# A nanobody against Pseudomonas type II secretion system protein H

Target sequence: MMFALGVLSLLTHQGISAYSKFSDELYVGAVARELAQTLRGARNQAALRHQAVLVRPLEEDWGKGWRVVLEQDGERLQEHRLHRPLKIATTSYRVVRFSARGAPLGVGFVGTTLDICPRTTLDSRHQVVLSPSGRVSLRSDEGRRCAPD

Starting nanobody: QVQLVESGGGVVQTGDSLMLSCTVSGHISRIVSMGWFRQTPRKQREFVAAIVVRNGRTIYGNSVKGRFTVSRDNAKNMVYLRMNSLKPEDTAVYFCAVDSESYYDGFGVGYFTYWGQGTQVTVSS

The two are predicted to dock like this:
Amino acid sequence: MMFALGVLSLLTHQGISAYSKFSDELYVGAVARELAQTLRGARNQAALRHQAVLVRPLEEDWGKGWRVVLEQDGERLQEHRLHRPLKIATTSYRVVRFSARGAPLGVGFVGTTLDICPRTTLDSRHQVVLSPSGRVSLRSDEGRRCAPD
Amino acid sequence: QVQLVESGGGVVQTGDSLMLSCTVSGHISRIVSMGWFRQTPRKQREFVAAIVVRNGRTIYGNSVKGRFTVSRDNAKNMVYLRMNSLKPEDTAVYFCAVDSESYYDGFGVGYFTYWGQGTQVTVSS
Repeated sequence: MMFALGVLSLLTHQGISAYSKFSDELYVGAVARELAQTLRGARNQAALRHQAVLVRPLEEDWGKGWRVVLEQDGERLQEHRLHRPLKIATTSYRVVRFSARGAPLGVGFVGTTLDICPRTTLDSRHQVVLSPSGRVSLRSDEGRRCAPD
Repeated sequence: QVQLVESGGGVVQTGDSLMLSCTVSGHISRIVSMGWFRQTPRKQREFVAAIVVRNGRTIYGNSVKGRFTVSRDNAKNMVYLRMNSLKPEDTAVYFCAVDSESYYDGFGVGYFTYWGQGTQVTVSS
């Protein structure tokens, strides 16, 4: 009886763990796609309006979500709050800017990568890449990690 | 949490000088620039002045160049706005703001993360 209860408890734990991992992977992938679409949309809005547009993290934390605002008057065009915060790490930029012509940041911009990680593992299996040309792509490089805070 | 508190506002006459100050408290991971905006009831919030923390560079709005000076106390996380030769059109609520995200020479409202509640400056003729 004690041996059988121990085996059942172990199997139940393994099933819950596997489901949680699969759920996190689906969520991380969905967030990566949404962020990529946000960046593409912000570039289009900047070009359409002939005004610079910013994409900024909520509460200084990309893992909580982001908002799209006009540079000059701060008008909010879009806000997306994540229902489950993640770890989202970027190389060196806290805000993404598209100029009035749709160009990312200023002269000398070399691109940025946003790594999207579950908080539990900090493994980055989904990345959003913004190139110097303004092209936004999704990448699934393995072996990348988010830095701890 | 982050708090910005302005002080030094009041009622003055045309031609007078006034000094505003702003104290920044709480946990900010990084301060890139500190600045001042102003707003009247019928207009959008207008950039007044800012100072870049790293190198001390100052930027001024066209309407205040030559009359206003922005400065900062590194040790105390305070920013100041000295307003000389005040005019009735300078009457506004003046807001302190902190930019924690930008590395550009852009000072639009959209860059500033934290804002004070504002202090009224009234310039009578």

The site on protein H combined strand residues, including L54, R56 and R97, with loops at E60, E71–G74, Y93–V95 and L105–G106. Numbering runs sequentially along each chain rather than following an antibody scheme. All structures and binding effects described here were predicted by computation, not measured.

The starting nanobody engaged mainly through CDR3. Its V109 and G110 paired backbones with the target's E71–Q72 stretch, its Y111 lay against L54 and E71, and its E101 formed a salt bridge with R56. From CDR1, S29 reached the target's E60 and R30 rested on R94. Mutations below are all in the binder, and in CDR3 unless noted.

## The ends of CDR3, near the target's R56 and E60

Round 1 made T113→N, which ranked worse than the start. The threonine had hydrogen-bonded to the target's R56. Asparagine can also accept a hydrogen bond, but with a different reach and without the branch that restrains the backbone. No reliable pose emerged to show which difference mattered.

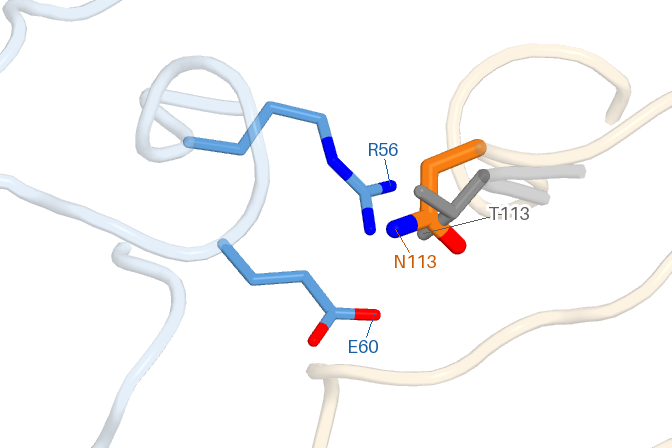
T113→N beside the target's R56 and E60, with the old side chain gray, the new one orange and target residues blue. Only one of the repeated predictions is pictured each time, with dashes for its possible hydrogen bonds; the discussion ignores those that don't recur across predictions.

With S102→G/T113→D in round 2, the design came out far behind in the prediction. The serine had only grazed the target's V95, and an aspartate near R56 looked chemically reasonable. The complex could not be placed with confidence, however, and neither mutation could be singled out.

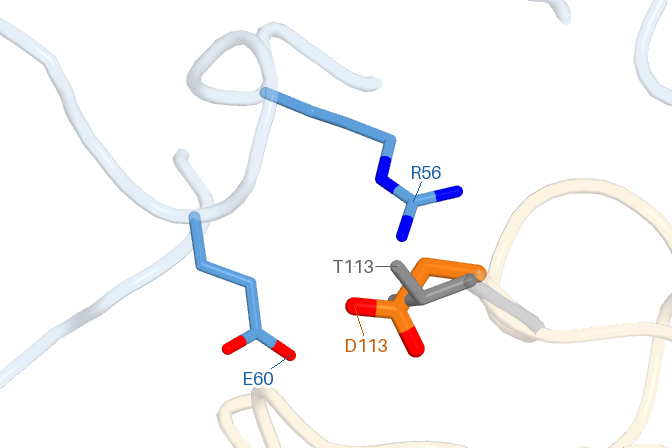
T113→D, laid onto the earlier pose, near the target's R56 and E60.

Round 3, S100→D/T113→S, ranked far worse, again without a dependable pose. The binder's S100 had hydrogen-bonded to the target's E60, so aspartate plausibly set acid against acid, though the change at 113 may have contributed. The start remained the running best.

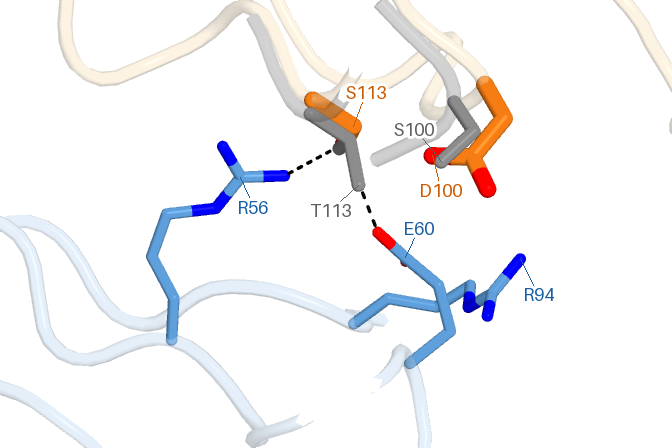
S100→D/T113→S with the target's R56, E60 and R94.

In round 4, S100→T/E101→G/S102→G improved the modelled interface and became the running best. Threonine kept the serine's hydrogen bonds to the target's E60 and R94 and added packing against E60. G101 gave up the salt bridge to R56 and the packing on P57 and V95, but formed a backbone-to-backbone hydrogen bond with V95. G102 made no lasting contact, and the binder's Y104 left the target's L105. The glycines may have let the loop settle closer, although credit belongs to the mutations as a set.

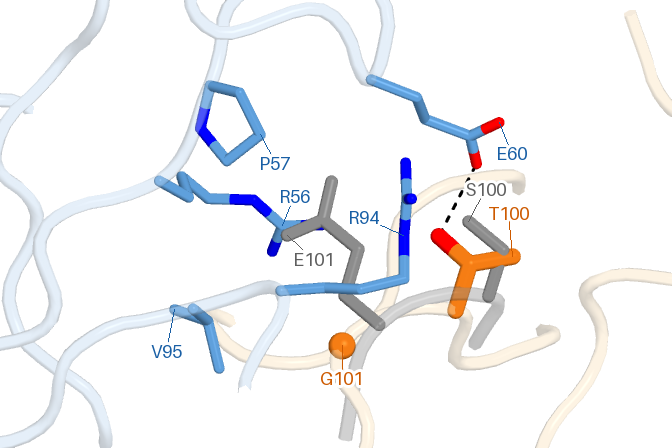
E101→G and S100→T with the target's R56, P57, E60, R94 and V95.

## The CDR3 glycines and the target's E71 loop

Round 5 tried T100→R/G110→M, and the modelled interface deteriorated sharply, leaving no trustworthy pose. Arginine might have complemented the target's E60, but it is much longer than the threonine that had fitted there. G110 had hydrogen-bonded through its backbone to the target's R56 and E71, an approach that probably left little room for methionine.

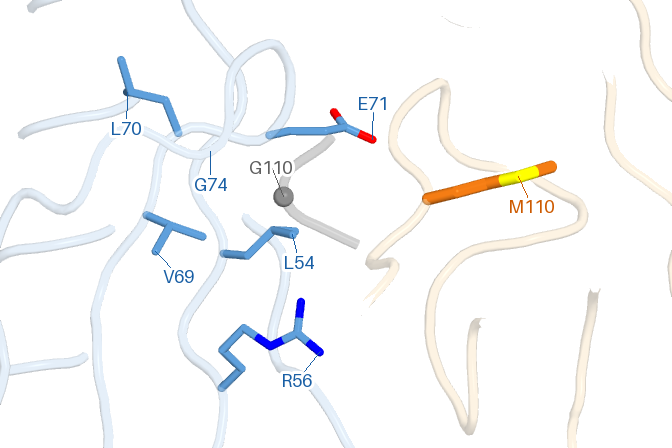
G110→M, laid onto the earlier pose, among the target's L54, R56, V69, L70, E71 and G74.

G108→Y/G110→A, in round 6, also ranked far worse, with the pose unresolved. G108 had only brushed the target's E71 and Q72. Even a methyl group at 110 may have disturbed the backbone pairing, but the bulky tyrosine was an equally plausible cause.

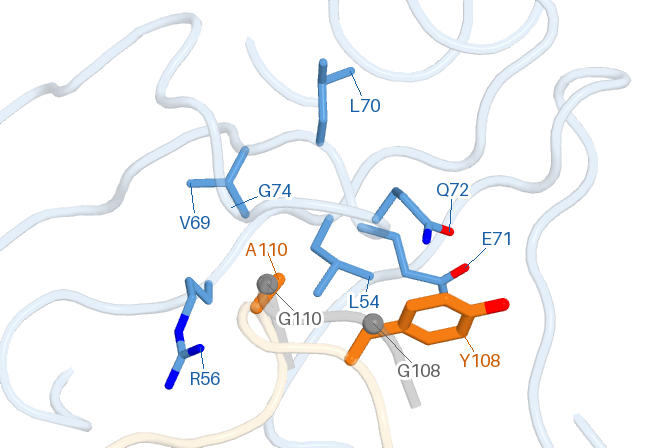
G110→A/G108→Y near the target's L54, R56 and E71–Q72.

The round 7 pair, G106→E/Y114→H, came out far behind. The binder's G106 had no regular partner, while Y114 had rested on the target's E60. Histidine offers a smaller ring, and glutamate adds charge while restricting the backbone. Without a credible pose, their effects could not be separated.

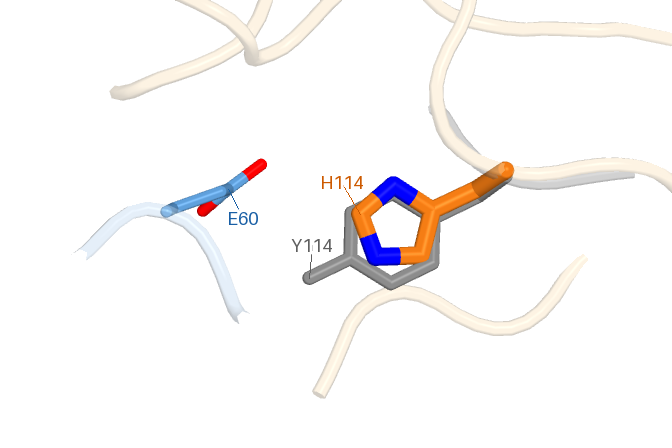
Y114→H, laid onto the earlier pose, beside the target's E60.

Round 8 changed only G108→N and ranked far worse, with no convincing placement. Since the glycine scarcely met the target's E71 and Q72, lost contacts hardly explain this. More likely, the loop needed a backbone conformation or a tight clearance that favored glycine. The round 4 design stayed the running best.

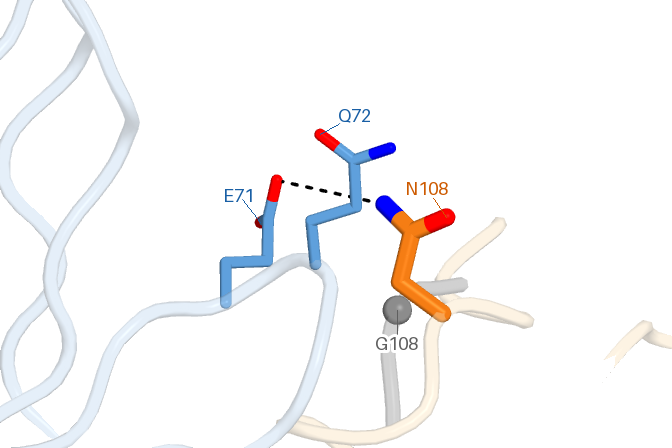
G108→N next to the target's E71 and Q72.

## The middle of CDR3 and the target's Y93–R97 segment

Y104→P came out ahead in the prediction in round 9 and was carried forward. By then the tyrosine only skimmed the target's V107, and proline made no sustained contact. The gains lay nearby: the binder's Y103 and Y111 packed against the target's R97, and its D105 formed a salt bridge with that arginine, while G101 lost its backbone bond to V95. Replacing the large ring apparently let the loop reorganize around R97.

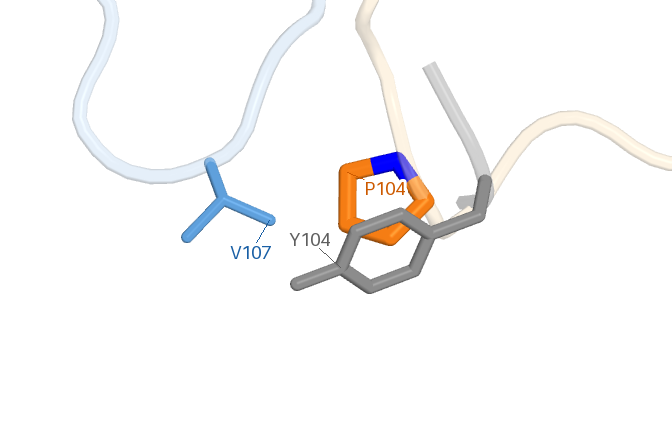
Y104→P near the target's V107.

Round 10 introduced G102→F/Y103→F; the modelled interface deteriorated greatly and the pair was dropped. F102 packed on the target's Y93, which glycine had hardly reached. But Y103 had lain against the target's Y93, V95, R97, L105 and G106 and hydrogen-bonded to the V95 backbone, whereas F103 held no stable contact. The binder's D105 and Y111 also lost their contacts with R97. Either the missing hydroxyl or the added bulk at 102 could have dislodged the ring.

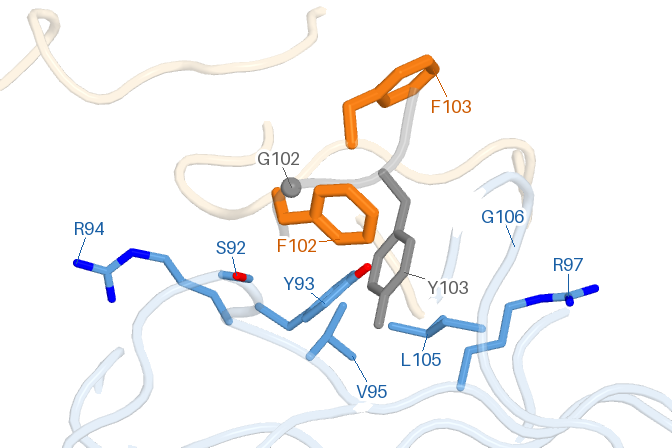
Y103→F/G102→F with the target's Y93, R94, V95, R97, L105 and G106.

In round 11, P104→G/Y111→F ranked better, giving a new running best. Position 104 still had no steady partner. F111 preserved the tyrosine's packing on the target's L54, E71, V95 and R97 and its backbone bond to R56, suggesting that the hydroxyl was dispensable. The binder's G101 switched its backbone pairing from the target's R94 back to V95. These modest shifts did not reveal which mutation helped.

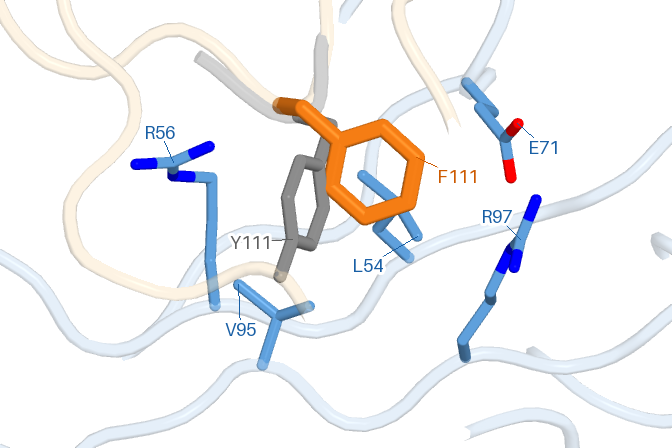
Y111→F against the target's L54, R56, E71, V95 and R97.

## CDR1 and CDR3 along the target's R56–E60 edge

Round 12 combined a CDR1 mutation with one in CDR3, I31→R/T113→D, and the modelled interface improved, so both were kept. Neither residue at 31 held on to the target. D113 packed against the target's R56 in place of the threonine's hydrogen bond; the charges were complementary, though no salt bridge appeared. The binder's S29 gained a backbone bond to the target's E60 as T100 lost its hydrogen bond there. T113→D had also featured in round 2, so its effect may depend on the surrounding loop, or R31 may have supplied the gain indirectly.

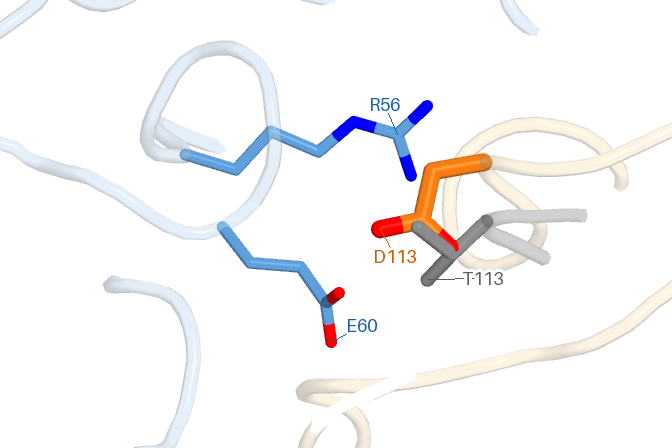
T113→D beside the target's R56 and E60.

T100→S/G101→R/G108→R fell far behind in round 13 and yielded no reliable pose. Serine trimmed a side chain that had packed on the target's E60. R101 brought positive charge near the target's R56 and R94, where glycine had paired with V95. R108 replaced a glycine already shown to be sensitive, which alone might have sufficed.

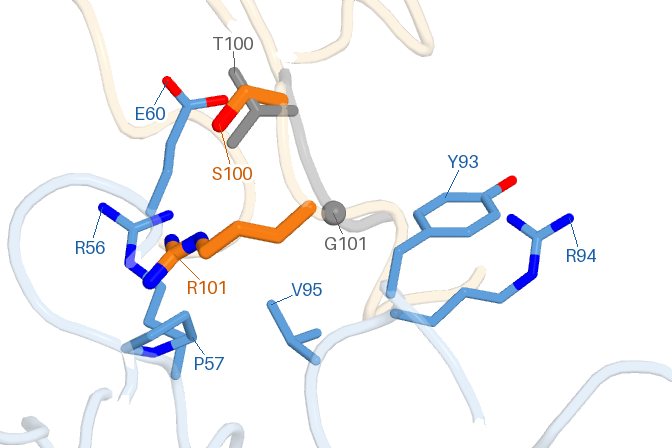
G101→R and T100→S, laid onto the earlier pose, with the target's R56, P57, E60 and Y93–V95.

The single mutation of round 14, G101→D, ranked worse and was not retained. Aspartate kept the backbone bond to the target's V95, formed a salt bridge with R56 and packed on P57 and R94. The binder's Y103 gained packing on V95, while Y114 lost its hydrogen bond to E60. The richer contacts do not explain the result; the cost of burying charge or constraining the loop may have outweighed them.

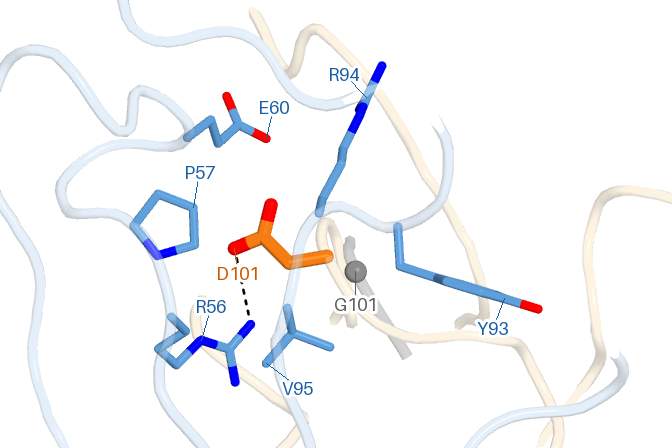
G101→D among the target's R56, P57, E60 and Y93–V95.

Round 15, T100→H/G101→V/F112→D, ranked far worse and left the pose uncertain. Histidine enlarged the residue against the target's E60, and valine put a branched side chain at the backbone pairing with V95. F112 had only lightly touched the target's R56, but may have supported CDR3 from within. Any of these changes could have been responsible.

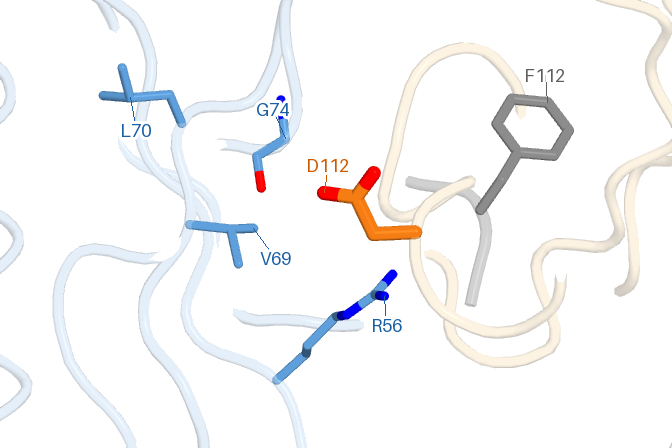
F112→D, laid onto the earlier pose, near the target's R56, V69, L70 and G74.

## The aromatic residues around the target's R97

In round 16, Y103→D/F111→Y came out far behind in the prediction. Y103 had packed on the target's R94, R97 and G106 and hydrogen-bonded to the backbones of V95 and L105; aspartate merely grazed G106. Y111 hydrogen-bonded to the target's E71 and R97 but lost the packing on V95 and R97. The binder's D105 salt bridge and G102 backbone bond to the target's R94 vanished, and its R30 moved from Y93 to the like-charged R94. Because tyrosine at 111 had served in earlier running bests, losing the ring at 103 was the likelier cause.

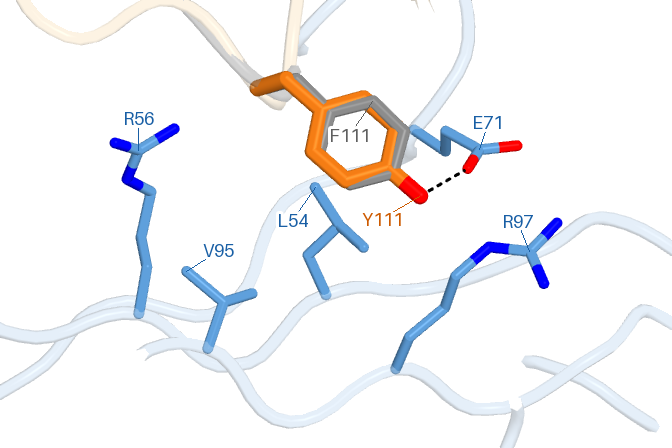
F111→Y with the target's L54, R56, E71, V95 and R97.

## What this target wants from a binder

The round 12 design was the overall best. It had a confidently predicted interface and ranked far better than the start, carrying I31→R/S100→T/E101→G/S102→G/Y104→G/Y111→F/T113→D.

Final nanobody: QVQLVESGGGVVQTGDSLMLSCTVSGHISRRVSMGWFRQTPRKQREFVAAIVVRNGRTIYGNSVKGRFTVSRDNAKNMVYLRMNSLKPEDTAVYFCAVDTGGYGDGFGVGFFDYWGQGTQVTVSS

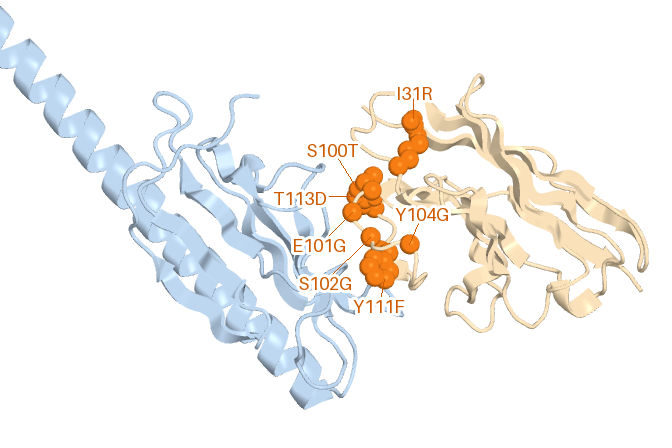
The final complex, with the target pale blue, the binder pale orange and side chains that differ from the start as orange spheres.

The predictions favored a CDR3 that brought its backbone close to the target: G101 and G102 against the target's V95 and R94, and V109 and G110 along its E71–Q72 loop. They also favored aromatic and acidic partners for the target's R97. In the binder, that meant tyrosine at 103, with both ring and hydroxyl, aspartate at 105, and an aromatic ring at 111 that also covered the target's L54.

Along the other edge, the best model placed the binder's S29, compact T100 and aromatic Y114 against the target's E60, with D113 beside R56. Position 104 did well with proline or glycine and needed no contact of its own. Several of these preferences rest on combined mutations and remain tentative.

The predictions argued against adding side chains at the binder's G101 and G108, and probably G110, and against bulky or acidic residues at 100. An extra salt bridge did not guarantee a better ranking, and a glycine that hardly touched the target could still be important to the modelled interface.